Target, the recombination regulator RecX from Betaproteobacteria: MSALRDKLLNLLARREYSRAELWQRLVRETTGEVEQQQLAALLDDYQARGWLSDRRFAQAWVNSHLRRHGSLRLRQDLAQRGVSREDIAEALAELPDELSRAREVWQRKFGQLPQDQKEYAKQMRFLASRGFAFDIAQQVLKPPRE

Starting design, an antibody Fv: VH: DVQLQESGPSLVKPSQTLSLTCSVTGDSITSGYWSWIRKFPGNRLEYMGYVLDKDFGEYNPSLKSRISITRDTSKNQYYLDLNSVTTEDTATYYCANPVYFYWGQGTLVTVSA VL: DIVLTQSPATLSVTPGNSVSLSCRASQSVDDEFHWYQQKSHESPRLLIKFASELESGIPSRFSGSGSGTDFTLSINSVETEDFGMYFCQQDDDFPLTFGGGTKLEIK

The predicted pose of the binder on its target:
């Protein structure tokens, strides 16, 4: 327990974590159900004290990735890390305009509207891969006549 | 979490159409990027094609007009149809979502007389 | 099509040693590049996305580097669970393509 507590404190001193991330990282070092229950209680205590917060983790995650990733990707990333639907929705609600962010990402990668259908598909795939919705990507791009 | 599961026949005769279904749970297929990928004996992977919203999609030129990828949003499923199969179409078929890097478990399809 | 050339085709390694796997693209794919592991009868497992981003749940002994045309997957202190096939993949240009694979096997 004291070794696990020391690791937990060292991790949290460096950055925000989700509860699920800490659980996954630390549970491997527990022995048996009793120690797992003690780890769960320790994480509960740290959450109650405010030292561990999925809400802060989600906000920090969004802030560090919002210039590269669209809302679909940010949502998936946070869900994979065990953040609740409510905390994800809250973190994403504070994002700057989605279309503006998509245009910024597009400008850095391409900077020129597609001139044929092959390039249009390439740029559409790129924006989709960064987690932007199809409707947002359509507003950034215009289908070429050809 | 999004989960993808392939279903369909494990044996198809040459010249027939191979038809597979991908069932998606945990999200709606009305948005996103839904793909089929196959792995041949000998470990070669081939990207077959995808479908997006509004039936936008592309097919690998190596499959020419033999391939069709469609979806049914009411069932939250998307489909592969590969026409005129030969023994060279024997492979493990995966549905996949490259935006989220999800893969189905794969289904082996053997094309044999 | 963008051709991805993986080398070596086979790596034999004693557990505990470190290895590097190489993948070269026939044209720049920027960082639209990913690494997968696949064991027999399993689906591909994402290890590294966008050239260097470690996927959640993947051990830190895995790392990726490179950009443009030359990419490397590194495994520090190989464990017995790491043996299997490794594939690189690009999604910069259609059709998406995969490397031919590197088999990592016990020496």
């Amino acid at each position: 327990m004291s070794a696990l507590r020391d690791k937990l404190l060292n991790l949290l001193a460096r950055r925000e974590y989700s509860r699920a991330e800490l659980w996954q990282r630390l549970v491997r070092e527990t022995t048996g159900e009793v120690e797992q229950q003690q780890l769960a209680a320790l994480l509960d205590d740290y959450q109650a004290r405010g030292w561990l917060s999925d809400r802060r983790f989600a906000q920090a995650w969004v802030n560090s990735h919002l210039r590269r990733h669209g809302s679909l990707r940010l949502r998936q990333d946070l869900a994979q890390r065990g953040v609740s639907r409510e905390d994800i929705a809250e973190a994403l609600a504070e994002l700057p305009d989605e279309l503006s962010r998509a245009r910024e990402v597009w400008q850095r990668k391409f900077g020129q509207l597609p001139q044929d259908q092959k390039e249009y598909a390439k740029q559409m795939r790129f924006l989709a891969s960064r987690g932007f919705a199809f409707d947002i990507a359509q507003q950034v791009l215009k289908p070429p006549r050809e | 979490d999004v989960q993808l599961q392939e279903s369909g026949p494990s044996l198809v005769k040459p010249s027939q159409t191979l038809s597979l279904t991908c069932s998606v749970t945990g999200d709606s297929i009305t948005s996103g990027y839904w793909s089929w990928i196959r792995k041949f004996p000998g470990n070669r992977l081939e990207y077959m094609g995808y479908v997006l919203d509004k039936d936008f999609g592309e097919y690998n030129p190596s499959l020419k007009s033999r391939i069709s990828i469609t979806r049914d949003t009411s069932k939250n499923q998307y489909y592969l149809d590969l026409n005129s199969v030969t023994t060279e179409d024997t492979a493990t078929y995966y549905c996949a979502n490259p935006v989220y890097f999800y893969w189905g478990q794969g289904t082996l399809v053997t094309v044999s007389a | 099509d963008i051709v991805l050339t993986q080398s070596p085709a086979t790596l034999s390694v004693t557990p505990g040693n470190s290895v590097s796997l190489s993948c070269r693209a026939s044209q720049s794919v920027d960082d639209e590049f990913h690494w997968y592991q696949q064991k027999s009868h399993e689906s591909p497992r994402l290890l590294i996305k966008f050239a260097s981003e470690l996927e959640s749940g993947i051990p830190s002994r895995f790392s990726g580097s490179g950009s443009g045309t030359d990419f490397t997957l590194s495994i520090n202190s190989v464990e017995t669970e790491d043996f299997g096939m490794y594939f690189c993949q690009q999604d910069d240009d259609f059709p998406l393509t995969f490397g031919g694979g590197t088999k990592l096997e016990i020496k």

The site on RecX is largely helical and rich in positive charge. Acidic light-chain residues form salt bridges with target K109, K122 and R130, while the heavy-chain loop CDR-H2 covers a hydrophobic patch made of target Y120, A121, M124 and F134. Both chains meet target R125. Numbering is sequential along each chain and follows no antibody scheme. All structures and binding outcomes here are computed predictions, not measurements.

## Mutant 1: heavy-chain D53E

Heavy-chain D53, in CDR-H2, rests against target F134, and the edit lengthens it by one methylene. Computed binding goes up. Glutamate keeps the contact and adds a hydrogen bond to the backbone of F134, probably because it reaches farther. D53E is carried forward in the best design so far.

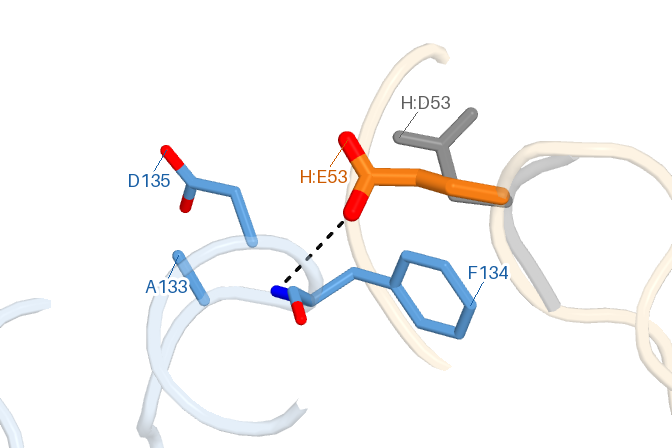
Heavy-chain D53E beside target A133, F134 and D135, with the old side chain gray, the new one orange and target residues blue. Here and below, any dashes link polar atoms that lie close in one sampled model; the text follows the consensus of the predictions, so the two can differ.

## Mutant 2: heavy-chain F56V

Valine replaces a CDR-H2 ring that lies across target Y120, A121, M124 and F134. Computed binding goes down sharply, and the edit is dropped. The model cannot place this antibody reliably, so there are no new contacts to read. Valine is probably too short to cover the hydrophobic patch.

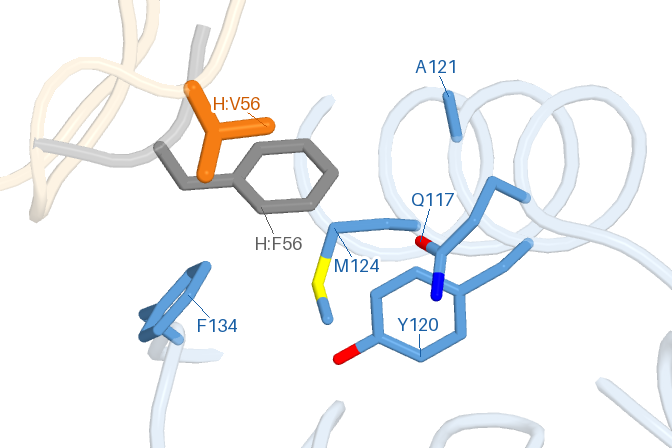
Heavy-chain F56V with target Q117, Y120, A121, M124 and F134.

## Mutant 3: heavy-chain V99Q

In CDR-H3, heavy-chain V99 sits against target S129. With the longer, polar glutamine in its place, computed binding goes down. Glutamine still touches S129 and even gains a hydrogen bond to the backbone of target A128. That bond may not repay the cost of stripping water from the amide, and valine stays.

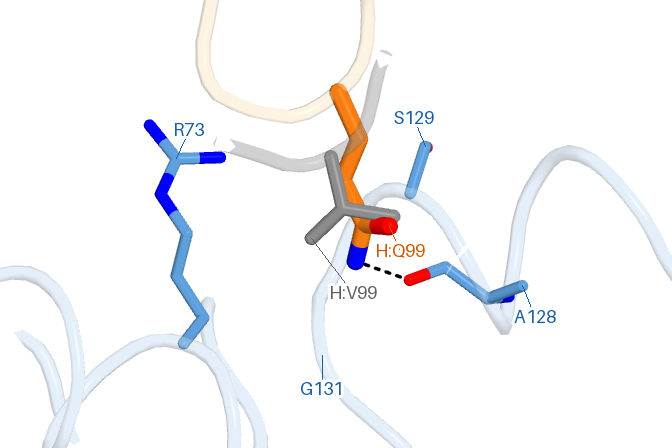
Heavy-chain V99Q near target R73, A128, S129 and G131.

## Mutant 4: light-chain D93E + F94Y

Both edits lie in CDR-L3, where D93 only grazes target R125 and F94 presses against it. The pair sends computed binding far down and is discarded. Light-chain E93 brushes target K122 and R125, and light-chain Y94 stays against R125, while heavy-chain E53 loses its hydrogen bond to target F134. These modest changes do not explain so large a fall, and neither edit can be blamed alone.

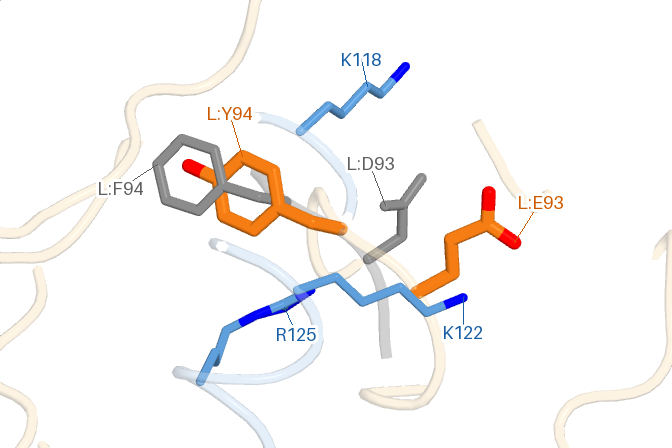
Light-chain D93E + F94Y with target K118, K122 and R125.

## Mutant 5: heavy-chain V99W

This edit swaps the valine beside target S129 for a large aromatic residue. Computed binding goes down, so valine is retained. For all its added surface, tryptophan still contacts only S129. Since glutamine also scores below valine, the position seems to suit a compact side chain.

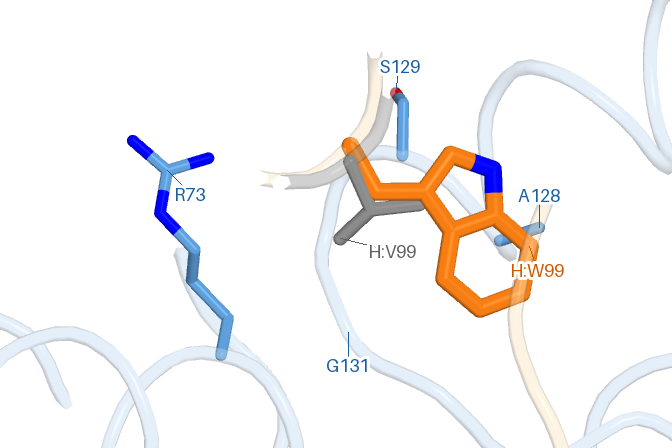
Heavy-chain V99W near target R73, A128, S129 and G131.

## Mutant 6: heavy-chain F56V + Y100W

Heavy-chain F56 covers the hydrophobic patch, while Y100, in CDR-H3, leans on target Q76 and hydrogen bonds to the backbone of target L72. Changing both brings computed binding down, and neither edit is kept.

V56 has no lasting contact, and its CDR-H2 neighbors lose contacts with target R125 and F134. W100 spreads over target L72, R73 and Q76, and gains elsewhere include a salt bridge from light-chain D31 to target R130. The fall is smaller than with F56V alone, suggesting that tryptophan partly compensates for the missing ring.

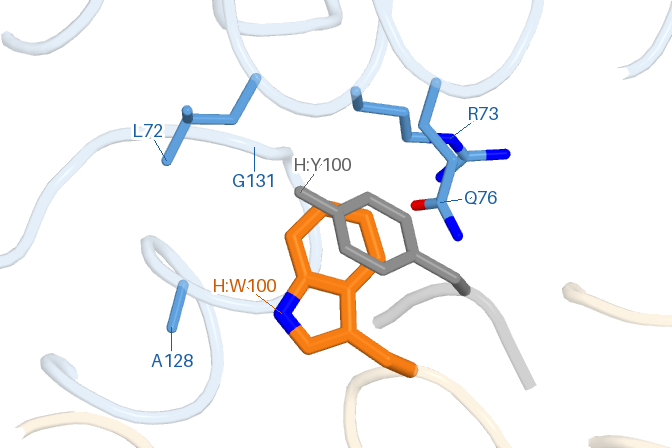
Heavy-chain Y100W with target L72, R73, Q76, A128 and G131.

## Mutant 7: heavy-chain F101G + light-chain D93E

Heavy-chain F101, in CDR-H3, has no consistent contact with RecX, and light-chain D93 just brushes target R125. Computed binding goes up, and both edits join heavy-chain D53E in the best design so far.

Light-chain E93 now lies against target K122 and forms a salt bridge with it. Light-chain D92 gains a backbone hydrogen bond to target R125 but loses its bridge to target K109. Heavy-chain G101 makes no steady contact. The longer acid may reach the lysine more easily, and glycine may let CDR-H3 settle differently, but the credit cannot be divided.

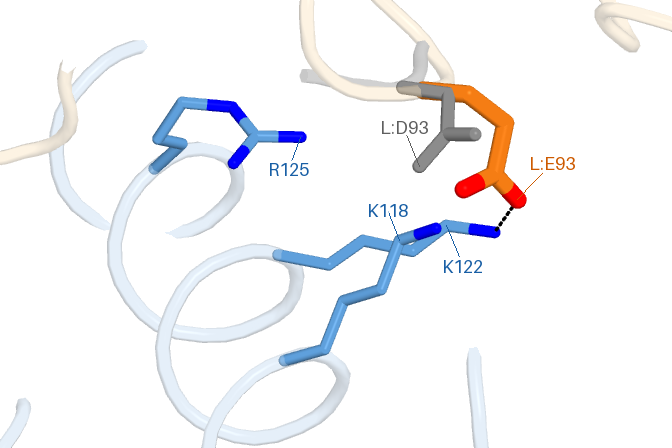
Light-chain D93E beside target K118, K122 and R125.

## Mutant 8: heavy-chain E53S + Y100W

In the best design so far, heavy-chain E53 touches target F134, though its hydrogen bond is no longer evident. Heavy-chain Y100 lies against target R73 and Q76, with a backbone hydrogen bond to target Q80. Editing both leaves computed binding about level, and the pair is not adopted.

S53 still meets F134. W100 adds contact with target L72 and G131 but lacks the bond to Q80, and light-chain F50 and heavy-chain V99 lose contact with target R73 and S129, respectively. Gains and losses plausibly cancel.

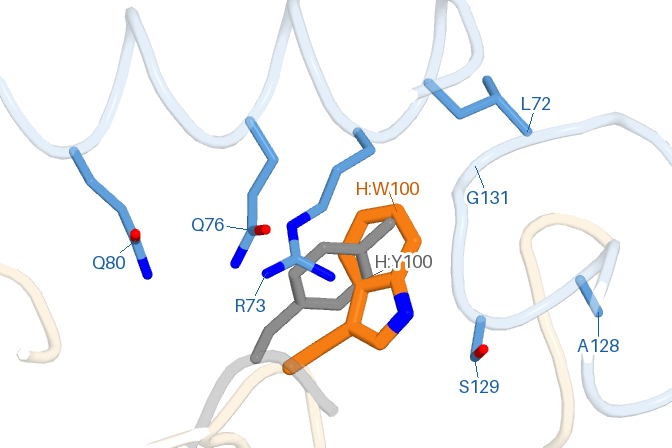
Heavy-chain Y100W among target L72, R73, Q76, Q80, S129 and G131.

## Mutant 9: light-chain S52D

The edit adds a negative charge to CDR-L2, at a serine that does not engage RecX. Computed binding is essentially unchanged, and serine stays. Aspartate finds no partner either, which suggests that an acid gains little from a basic target unless a positive side chain is within reach.

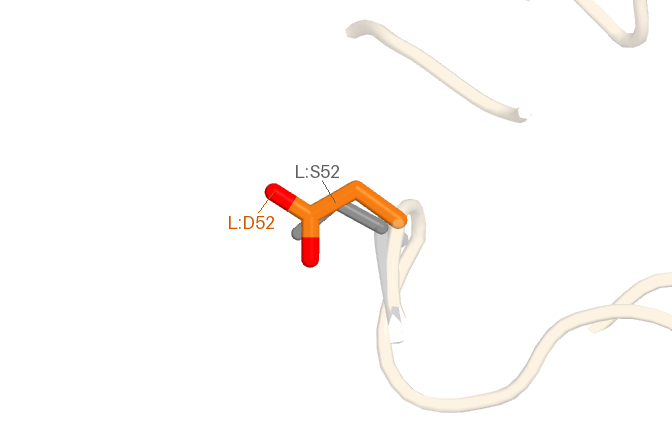
Light-chain S52D, with no target residue near enough to draw.

## Mutant 10: heavy-chain E53S

Here the glutamate against target F134 is shortened on its own. Computed binding holds steady, and glutamate is kept. Serine preserves the contact, while heavy-chain L52 gains target M124 and heavy-chain K54 loses F134. The charge at position 53 thus seems dispensable in this design, and comparison with mutant 8 implies that Y100W is roughly neutral here too.

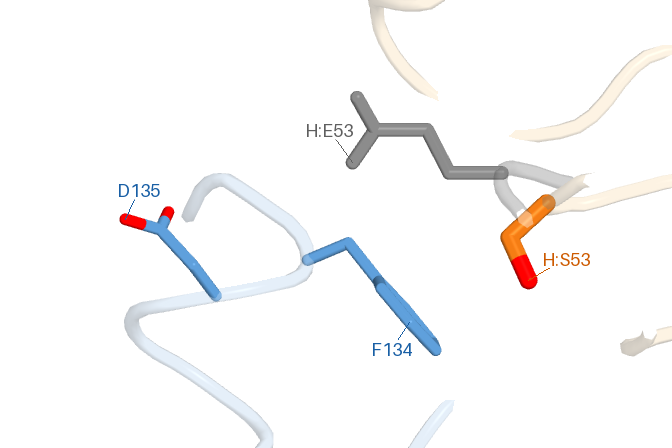
Heavy-chain E53S beside target F134 and D135.

## Mutant 11: light-chain E32Y

Light-chain E32, in CDR-L1, forms salt bridges with target K109 and R130 and touches target F126. Tyrosine takes computed binding down and is rejected. Its ring lies against target K109, F110 and F126, but the bridges are gone, as is the one between light-chain E93 and target K122. Charge pairing appears to be worth more here than added aromatic surface.

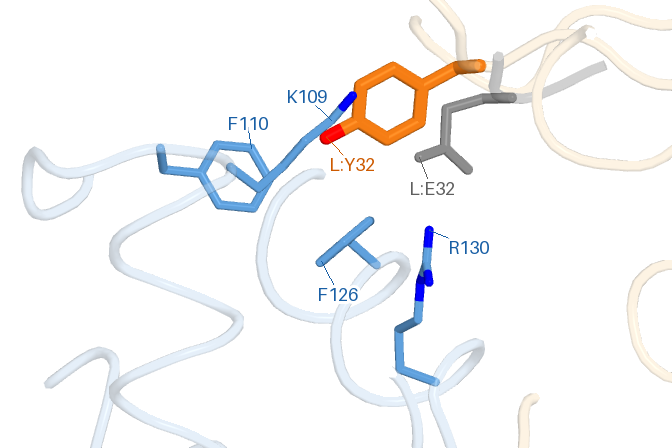
Light-chain E32Y with target K109, F110, F126 and R130.

## Mutant 12: light-chain S56E

Glutamate replaces a CDR-L2 serine that rests on target R81. There is no clear change in computed binding, and the edit is left out. Glutamate forms a salt bridge with R81 but also approaches target E21, so repulsion may offset the attraction.

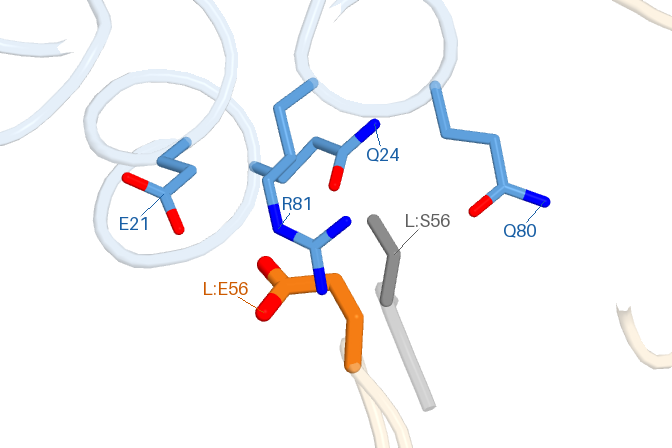
Light-chain S56E near target E21, Q24, Q80 and R81.

## Mutant 13: light-chain F94W

In the best design so far, light-chain F94 only skims target R125. With a larger ring, computed binding stays about the same, and phenylalanine remains. Tryptophan lies more fully against R125, to no evident benefit. Its tolerance suggests that bulk alone at this position is an unlikely explanation for mutant 4, although the backgrounds differ.

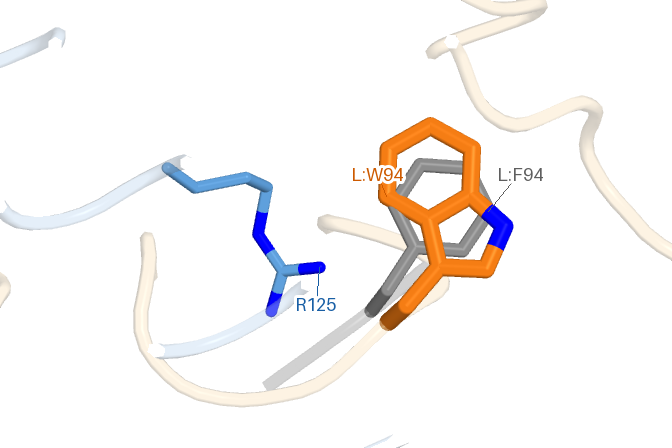
Light-chain F94W beside target R125.

## Mutant 14: heavy-chain E53Y

An aromatic ring takes the place of the CDR-H2 glutamate touching target F134. Computed binding goes down steeply, and the edit is discarded. The antibody shifts on RecX: Y53 meets target Y120 instead, heavy-chain F56 trades Y120 for target Q117, and heavy-chain Y50 leaves target R125. Since glutamate and serine are both accommodated, the rigid ring is probably too bulky for the original arrangement.

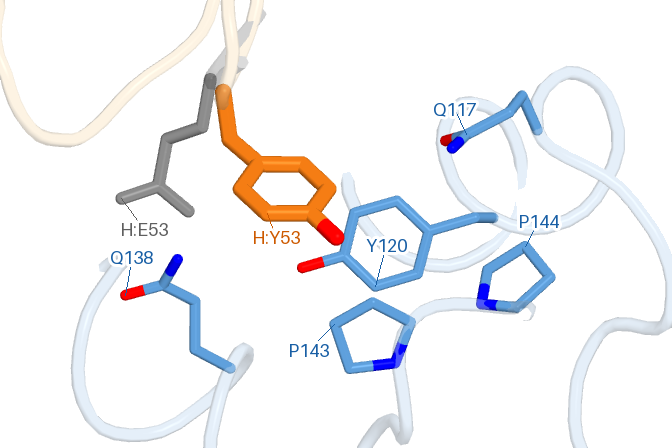
Heavy-chain E53Y, with the old binder laid onto the new pose, near target Q117, Y120, Q138, P143 and P144.

## Mutant 15: light-chain E53L + L96F

Light-chain E53, in CDR-L2, forms a salt bridge with target R73, while L96, in CDR-L3, scarcely reaches target R125. Together the edits move computed binding down, and neither is kept. F96 settles against R125, but L53 has no stable partner. The lost bridge is a plausible cause, though the edits are not tested separately.

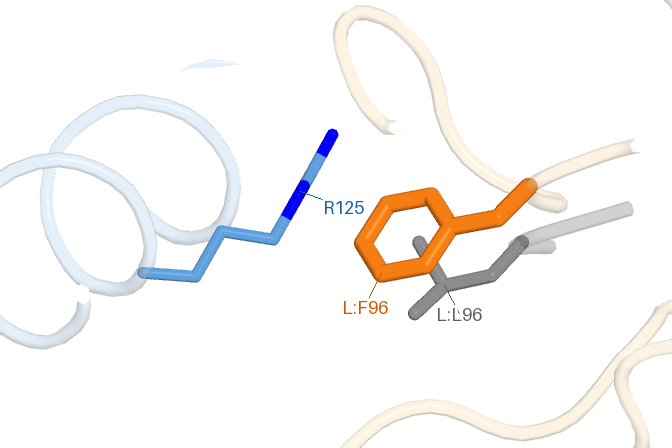
Light-chain L96F beside target R125.

## The resulting design

The overall best is mutant 7, carrying heavy-chain D53E + F101G and light-chain D93E. Its computed binding is far above that of the starting design, and its interface is predicted with confidence.

Final design: VH: DVQLQESGPSLVKPSQTLSLTCSVTGDSITSGYWSWIRKFPGNRLEYMGYVLEKDFGEYNPSLKSRISITRDTSKNQYYLDLNSVTTEDTATYYCANPVYGYWGQGTLVTVSA VL: DIVLTQSPATLSVTPGNSVSLSCRASQSVDDEFHWYQQKSHESPRLLIKFASELESGIPSRFSGSGSGTDFTLSINSVETEDFGMYFCQQDDEFPLTFGGGTKLEIK

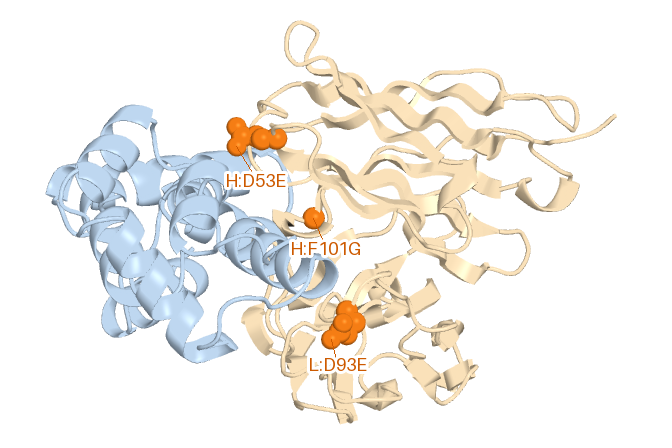
The whole final complex, with RecX pale blue, the antibody pale orange and side chains that differ from the start as orange spheres.

The predictions favor a binder that combines a hydrophobic anchor with well-placed acids. The anchor is an aromatic ring at heavy-chain 56, spanning target Y120, A121, M124 and F134. Nearby, heavy-chain Y50 and E58 hold target R125. Heavy-chain 53 does well with glutamate and accepts serine. In CDR-H3, compact valine is preferred at 99, and either tyrosine or tryptophan serves at 100.

On the light chain, the predictions favor acids facing basic residues, most clearly E32 against target K109 and R130. Light-chain E53 against target R73 and light-chain E93 against target K122 fit the pattern, though their evidence comes from paired edits, as does that for heavy-chain G101.

The changes to avoid are shrinking the anchor, putting bulk at heavy-chain 53 or 99, trading salt bridges for nonpolar contact, and combining light-chain D93E + F94Y. Extra acids bring no predicted gain where they lack a partner or also sit near a target acid.